# Mutating an antibody against the RWD domain of ifkC

A glutamine stands where a loop turns into a helix on the RWD domain of ifkC, a probable serine/threonine-protein kinase from Dictyostelium discoideum. This helix, the loop and the neighboring strands form the target site for an antibody Fv.

Target sequence: MELEALQAIFNDEFITMDPIIINRNMDTIIEGIKPIRESARFRITIKPYVGDDEKCFVSIYLVVGFPEKYPVVLPSIQVLVNKGLPQKKAIELEEKLIRESQGKIGNIMIFDLCEIAKDFLNEN

Starting design: VH: QITLKESGPTLVKPTQTLTLTCTFSGFSLYNAHIAVSWIRQPPGKALEWLASINNIDVKYYNPSLKSRLTVTKDTSKNQVVLTMTNMDPVDTATYYCARTYLYLFAYWGQGTLVTVSS VL: DIQMTQSPSSLSTSVGDRVTITCRASQDLDDLVAWYQQKPGKAPKLLIYDASKLASGVASRFSGSGSGTDFTFTISSLQPEDVATYFCQQTYMQNATFGQGTKLEIK

Structure prediction before any mutation:
């Protein structure tokens, strides 16, 4: 349901990816990372709201991973720069989205997070 | 222990395509901020970043070389492959792969010298 | 592209001397600069990140400072094993750019 809606809203800017499955291995031992089992993974290209005649100089990828119990369990949320945004701002946005997601546990949330990201890009 | 190793030809003729493979161990591409990057260094000259690829297949290329570069990965083999077309003698360099986290290069392969000459 | 301009290009000093190398950026980077050591025939080694933070396992005689456009790398007391080329990197944008390097030698 949520994935179908996101696909319809974002169209070619919504790209599905292979879910991450990490069993106990050298990485989990060395880096202290828990095993991961996702049901879905995707990215959405996020751009600021722009006027009809304006070129977009900033865009990011919102990378989302759903654990099996999403939305009861928080999604994995990462922000990658596509163009124009400094690393410091990308990390600020990522931290902001993670904080916002915590208040939305139990509810589908990805469209709301996309809107927050667009607002952030407009102000920065 | 995290390791990376570059492999491929050490001699290439002008106009040919270079293909290099980075085989890594001790980590996987589990986080979108972790990437494998290719960096080269001509003898006695500065380092030049070429390309990066992360676990979700997002690829970044040096803008000055973008038309010549392709980076791909094979996660089942822990390999990343760089292809660089239309090689020229000025492309003679040591080519490194490195594990990247948030634009930092903390783990490097030993490098491989690629010489471009007739 | 963000240009990183390093000085000096080479430096010859004595064991025990204080060494200072500078890097200037073409734009404000906040504190997003890293410093690397490279010995002949070897891969670079990360020493400093975020202008002043020591990477794991790096000796305390290495330090960094600066913000904005001007950054400084310091070796407080040069040791024989510190003979290498040192260079900065901007970590501000994903298209990494490096300084041209400073070759450090012992008199």

Every verdict on binding, like every structure, comes from computation rather than measurement. Numbering runs sequentially along each chain. Antibody residues are marked heavy-chain or light-chain, and the rest belong to the target.

## Heavy-chain Tyr30 to Asp and Asn31 to Asp

When these two mutations are modeled, the complex is greatly destabilized relative to the start. In CDR-H1, heavy-chain Tyr30 originally rests against Ile22 and Ile33, while heavy-chain Asn31 hydrogen-bonds to Gln78. The variant cannot be placed reliably, perhaps because adjacent carboxylates suit this partly hydrophobic surface poorly. The starting design stays.

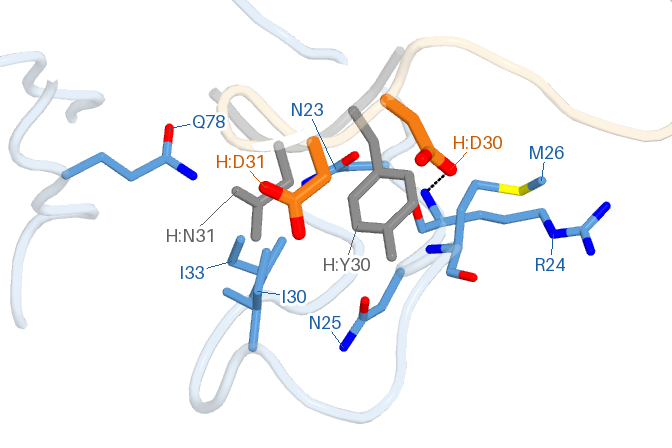
Heavy-chain Tyr30 to Asp and Asn31 to Asp near Ile33 and Gln78, with old side chains gray, new ones orange and target residues blue. Each close-up shows one of several predicted models, with close polar atoms joined by dashes; the discussion ignores those that don't recur across predictions.

## Heavy-chain Tyr30 to Ile, Ala32 to Leu, Leu102 to Arg; light-chain Asp30 to Glu

This variant behaves as an improved binder in the prediction and is carried forward. Heavy-chain Leu32 loses alanine's backbone hydrogen bond to Gln78 but reaches Val63 as well as Gln78 and Leu80. In CDR-H3, heavy-chain Arg102 preserves the Ile91 contact and adds a salt bridge to Glu94. Heavy-chain Ile30 retains Ile22, and light-chain Glu30 still pairs with Lys88.

Together, the gains may outweigh the losses, which include the bonds from heavy-chain Asn31 to Gln78 and heavy-chain Arg99 to Glu31.

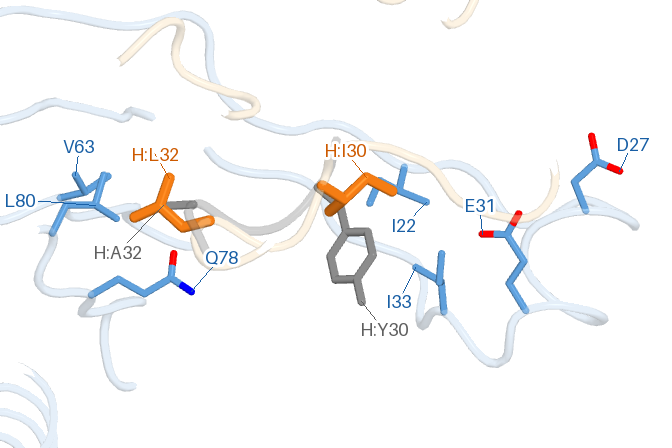
Heavy-chain Tyr30 to Ile and Ala32 to Leu, with target Ile22, Val63, Gln78 and Leu80.

## Heavy-chain Ile34 to Met, Leu104 to Ile, Ala106 to Asp; light-chain Leu32 to Ala

This variant's affinity is estimated to exceed that of the best design so far, and all four mutations are kept. Heavy-chain Met34 only grazes target Ile30, and the other new residues make no lasting contact. Lys88 loses both its packing against light-chain Leu32 and its salt bridge to light-chain Glu30, so the contacts do not explain the gain.

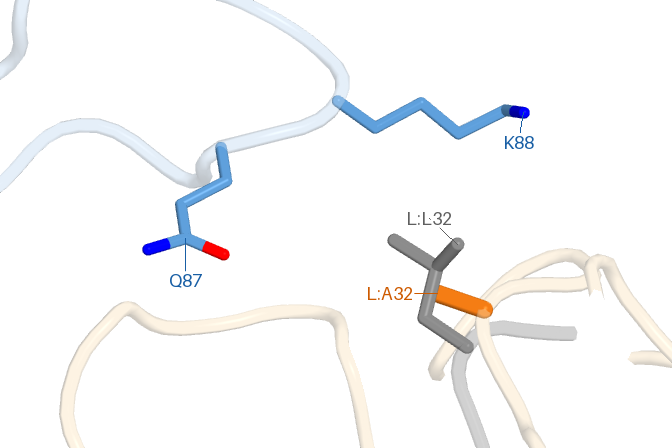
Light-chain Leu32 to Ala, with target Gln87 and Lys88.

## Heavy-chain Ser28 to Leu, Arg102 to Ala; light-chain Glu30 to Asp, Gln94 to Lys

When this set is modeled, the complex is strongly destabilized, and the set is dropped. Heavy-chain Ala102 cannot pair with Glu94 and scarcely reaches Ile91, while the other new side chains make glancing contacts at most. The antibody shifts, bringing heavy-chain Ile30 against Asn23 and Pro35 but breaking CDR-H2 contacts with Met17, Tyr61 and Val81.

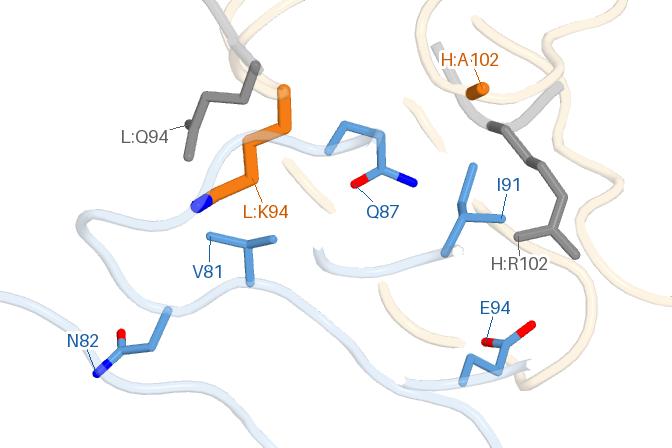
Heavy-chain Arg102 to Ala and light-chain Gln94 to Lys, with target Val81, Ile91 and Glu94.

## Light-chain Gln94 to Asn and Asn95 to Asp

This variant is predicted to behave much like the best design so far, which stays. In CDR-L3, light-chain Asn94 trades a faint Gln87 contact for a hydrogen bond to the Asn82 backbone, and light-chain Asp95 finds no partner. The new bond may merely repay the cost of shedding water.

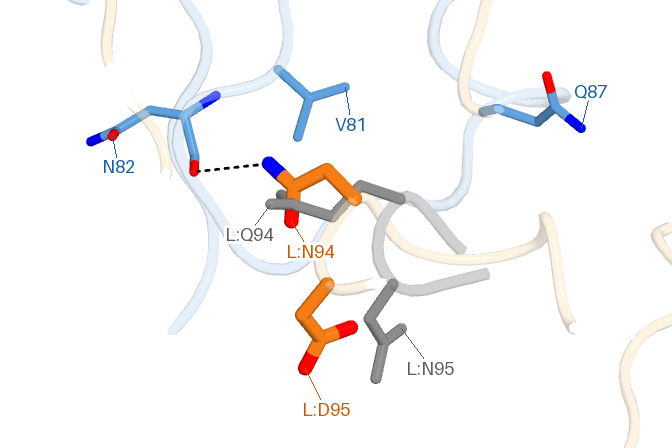
Light-chain Gln94 to Asn and Asn95 to Asp, with target Asn82 and Gln87.

## Heavy-chain Ser28 to Pro, Met34 to Ile; light-chain Gln94 to Pro, Asn95 to Glu

Estimated affinity is probably lower than that of the best design so far, so the variant is set aside. Heavy-chain Pro28 meets Met26 and Ile33, where serine has no stable contact, and the antibody repositions. The other mutated residues touch little or nothing. The prolines may constrain their loops unfavorably.

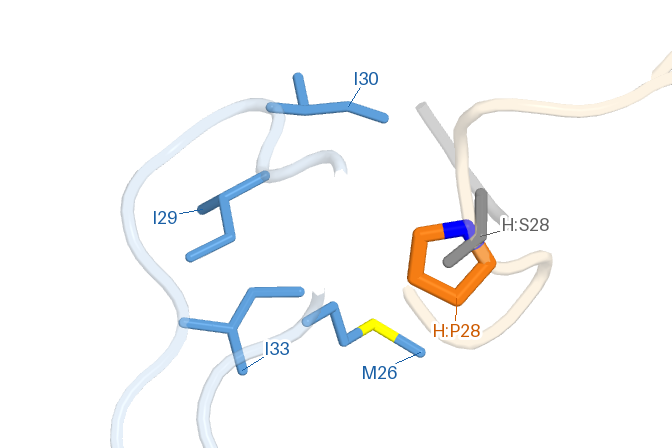
Heavy-chain Ser28 to Pro, with target Met26 and Ile33.

## Heavy-chain Ala35 to Leu, Val36 to Ile; light-chain Leu29 to Ile, Asn95 to Asp

When these mutations are modeled, the complex is stabilized, and they are carried forward. None of the positions contacts the target consistently, before or after. Altered packing within the antibody might support the loops, but the interface offers no direct explanation.

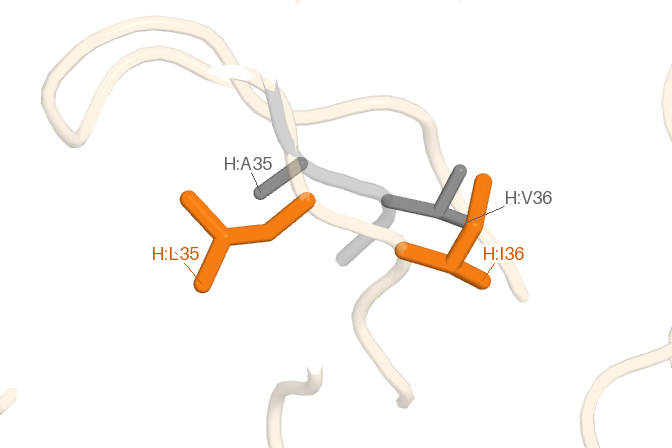
Heavy-chain Ala35 to Leu and Val36 to Ile, with no target residue near enough to show.

## Heavy-chain Ile30 to Tyr, Met34 to Leu, Arg102 to Leu, Ile104 to Pro

In the prediction, this variant behaves as an equivalent binder and is not adopted. Heavy-chain Leu102 keeps Ile91 but gives up arginine's bonds to Gln87 and Glu94. New contacts may compensate: heavy-chain Tyr30 meets Ile33, and light-chain Asp50 pairs with Lys88. The other two mutated positions stay off the target.

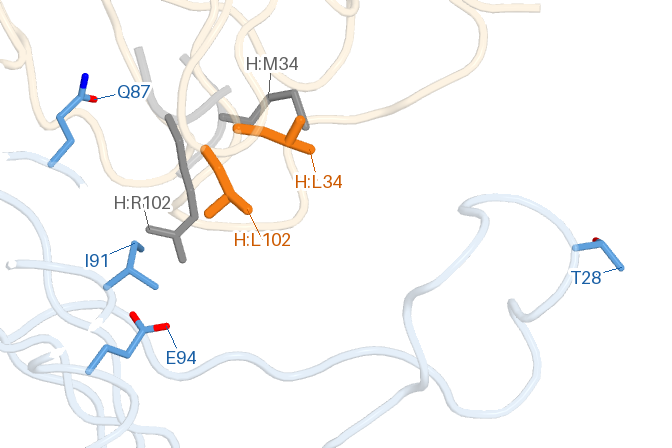
Heavy-chain Arg102 to Leu and Met34 to Leu, with target Gln87, Ile91 and Glu94.

## Heavy-chain Ser28 to Pro, Met34 to Ile; light-chain Ser52 to Asp, Gln94 to Asn

Affinity is estimated to fall below that of the best design so far, which stays. Heavy-chain Pro28 again gains Ile33, and light-chain Asn94 brushes Val81 and Asn82, but light-chain Met93 loses Leu85. Both variants with this heavy-chain pair fare poorly, although neither isolates it.

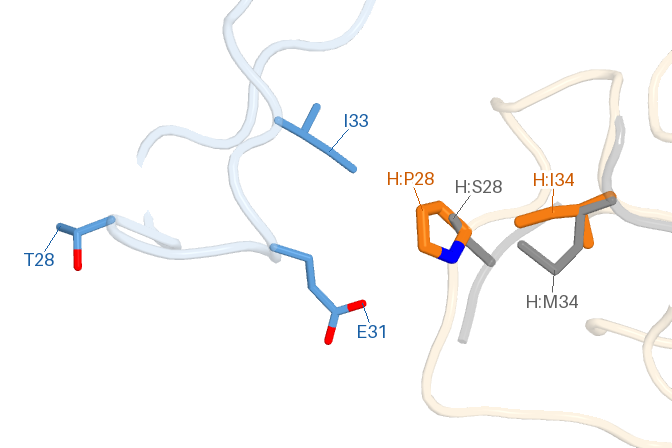
Heavy-chain Ser28 to Pro and Met34 to Ile, with target Thr28, Glu31 and Ile33.

## Heavy-chain Arg102 to Ala; light-chain Glu30 to Asp

When this pair is modeled, the complex is destabilized, and both are discarded. Alanine leaves only a faint Gln87 contact where arginine engages Gln87, Ile91 and Glu94. The shorter light-chain Asp30 loses a marginal contact with Lys88. Reduced contact along the helix is a plausible cause.

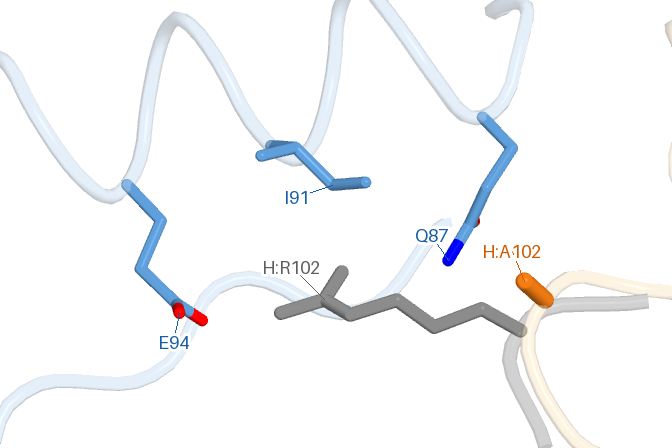
Heavy-chain Arg102 to Ala, with target Gln87, Ile91 and Glu94.

## Heavy-chain Arg102 to Asn and Tyr103 to Asn

This variant behaves as a slightly improved binder in the model and becomes the best design so far. Heavy-chain Asn102 gives up Ile91 and Glu94 but hydrogen-bonds to Gln87, while heavy-chain Asn103 takes over tyrosine's packing against that glutamine. Amides both donate and accept hydrogen bonds, which may suit this spot well enough to replace the salt bridge.

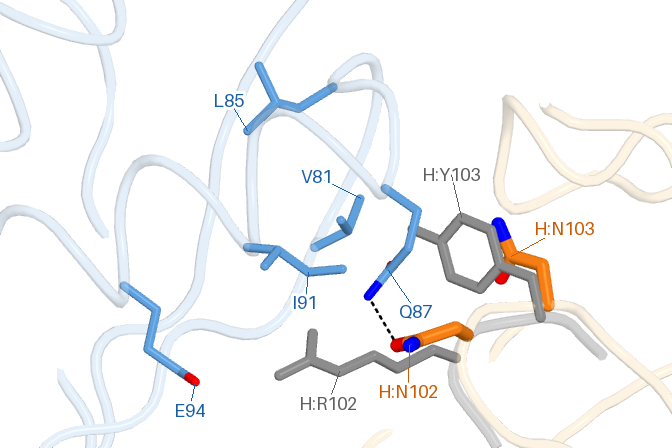
Heavy-chain Arg102 to Asn and Tyr103 to Asn, with target Gln87, Ile91 and Glu94.

## Heavy-chain Thr100 to Ala, Asn102 to Arg, Asn103 to Tyr; light-chain Ala32 to Leu

Estimated affinity is lower than that of the best design so far, so the asparagines stay. Heavy-chain Arg102 recovers Ile91 and Glu94 at the expense of the Gln87 hydrogen bond. Light-chain Leu32 and Glu30 both engage target Lys88, and heavy-chain position 100 remains out of contact. Added contacts need not improve a design.

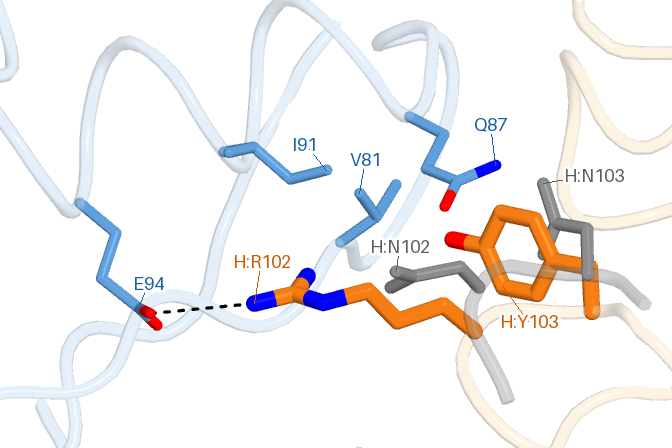
Heavy-chain Asn102 to Arg and Asn103 to Tyr, with target Gln87, Ile91 and Glu94.

## Heavy-chain Asn102 to Val; light-chain Tyr92 to Asn

When these mutations are modeled, the complex is destabilized, and neither is kept. Valine lies against Gln87, but its side chain cannot hydrogen-bond. Light-chain Asn92 preserves tyrosine's Pro86 contact and backbone bond to Gln87. The missing hydrogen bond may matter, though so may the missing aromatic ring.

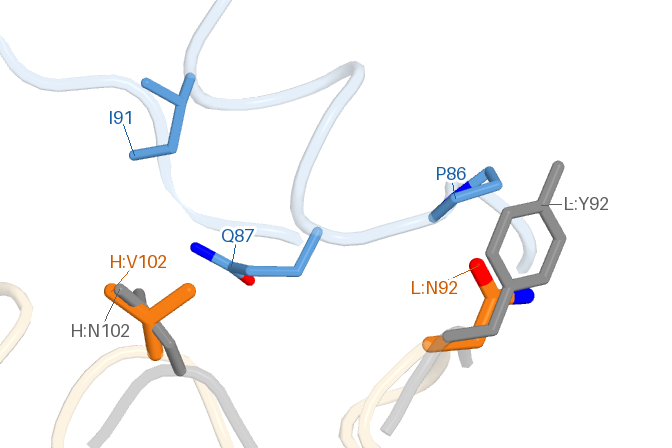
Light-chain Tyr92 to Asn and heavy-chain Asn102 to Val, with target Pro86 and Gln87.

## Heavy-chain His33 to Arg; light-chain Thr91 to Ser

This variant is predicted to behave as an equivalent binder and is left aside. Arginine replaces histidine's hydrogen bond to Glu94 with a salt bridge, also reaching Ile91 and the Val81 backbone. Light-chain Ser91, like threonine, just skims Gln87. Heavy-chain Asn103 loses its packing there, possibly canceling the gains.

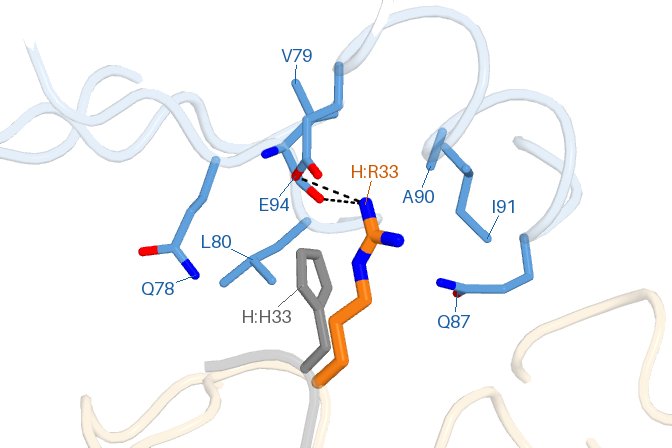
Heavy-chain His33 to Arg, with target Val79, Ile91 and Glu94.

## Heavy-chain His33 to Arg, Ile36 to Val, Asn102 to Phe; light-chain Ala51 to Gly

Affinity is estimated to be far below that of the best design so far, and the variant is dropped. Heavy-chain Arg33 again bonds to Val79 and Glu94. Heavy-chain Phe102 covers Gln87 and Ile91 without the hydrogen bond, while heavy-chain Leu32 loses Val63 and heavy-chain Asn103 loses Gln87. Since the preceding variant tolerates the arginine, the bulky ring is a suspect, though the valine and glycine could act indirectly from outside the interface.

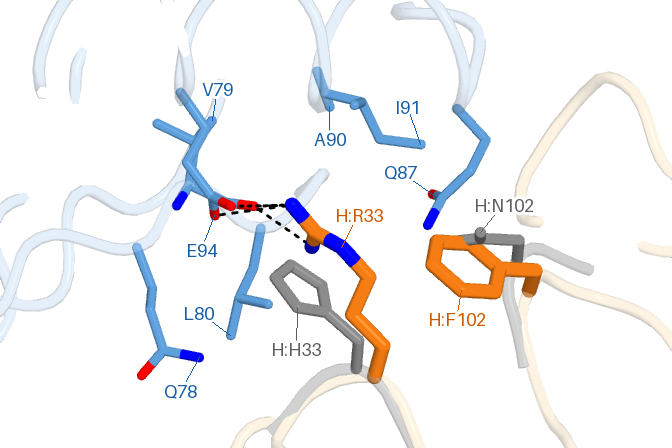
Heavy-chain His33 to Arg and Asn102 to Phe, with target Val79, Gln87, Ile91 and Glu94.

## Heavy-chain Leu32 to Arg, Tyr60 to Trp, Asn103 to His; light-chain Tyr92 to Ile

When this set is modeled, the complex is severely destabilized, and the set is rejected. No dependable arrangement emerges. Arginine brings charge to the hydrophobic Val63 and Leu80 patch, tryptophan lacks the hydroxyl that bonds to the Val81 backbone, and the other mutations replace partners of Gln87. Any of these could contribute.

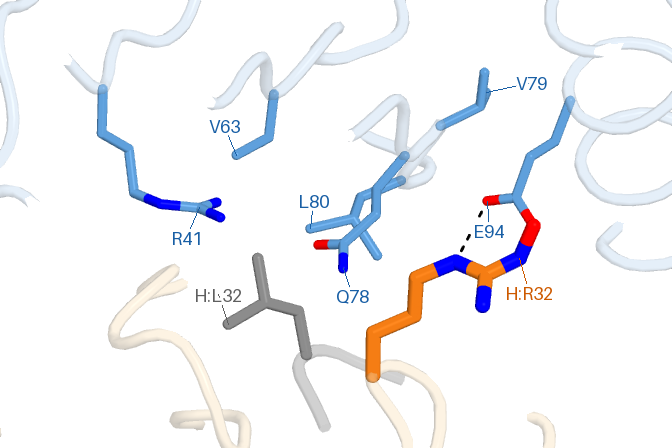
Heavy-chain Leu32 to Arg, with target Arg41, Val63, Gln78 and Leu80.

## The resulting design

The best design overall is the variant that introduces heavy-chain Asn102 and Asn103, and it is predicted to bind far better than the start. It inherits heavy-chain Ile30, Leu32, Met34, Leu35, Ile36, Ile104 and Asp106, along with light-chain Ile29, Glu30, Ala32 and Asp95.

Final design: VH: QITLKESGPTLVKPTQTLTLTCTFSGFSLINLHMLISWIRQPPGKALEWLASINNIDVKYYNPSLKSRLTVTKDTSKNQVVLTMTNMDPVDTATYYCARTYNNIFDYWGQGTLVTVSS VL: DIQMTQSPSSLSTSVGDRVTITCRASQDIEDAVAWYQQKPGKAPKLLIYDASKLASGVASRFSGSGSGTDFTFTISSLQPEDVATYFCQQTYMQDATFGQGTKLEIK

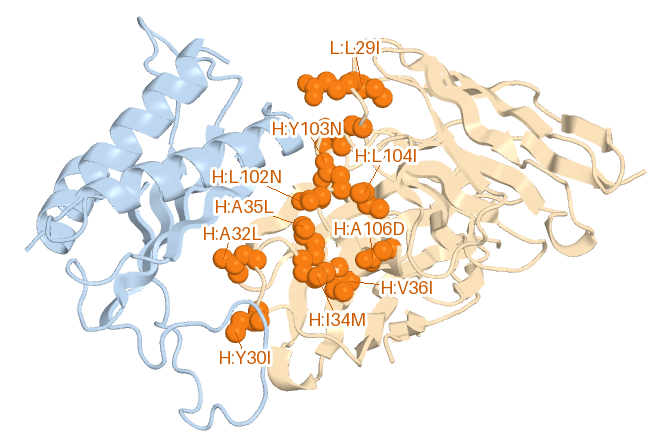
The final complex, with the target pale blue, the antibody pale orange and side chains that differ from the start as orange spheres.

Over the target's strands, the predictions favor hydrophobic side chains: heavy-chain Leu32 on Val63, Gln78 and Leu80, heavy-chain Val58 on Tyr61, and heavy-chain Ile56 on nearby Met17. Heavy-chain Tyr60 adds a hydrogen bond to the Val81 backbone.

Along the helix they favor polar partners: small amides at heavy-chain positions 102 and 103 for Gln87, a hydrogen-bond donor at heavy-chain position 33 for Glu94, and acidic light-chain Asp31 for Lys88. Light-chain Tyr92 and Met93 supply broad packing surfaces for the target loop from Gly84 to Pro86, with a backbone bond to Gln87.

The predictions disfavor variants with paired aspartates at heavy-chain positions 30 and 31, proline at 28, arginine at 32, or alanine, valine or phenylalanine at 102. Each appears only alongside other mutations, so these cautions apply most firmly to the combinations tried.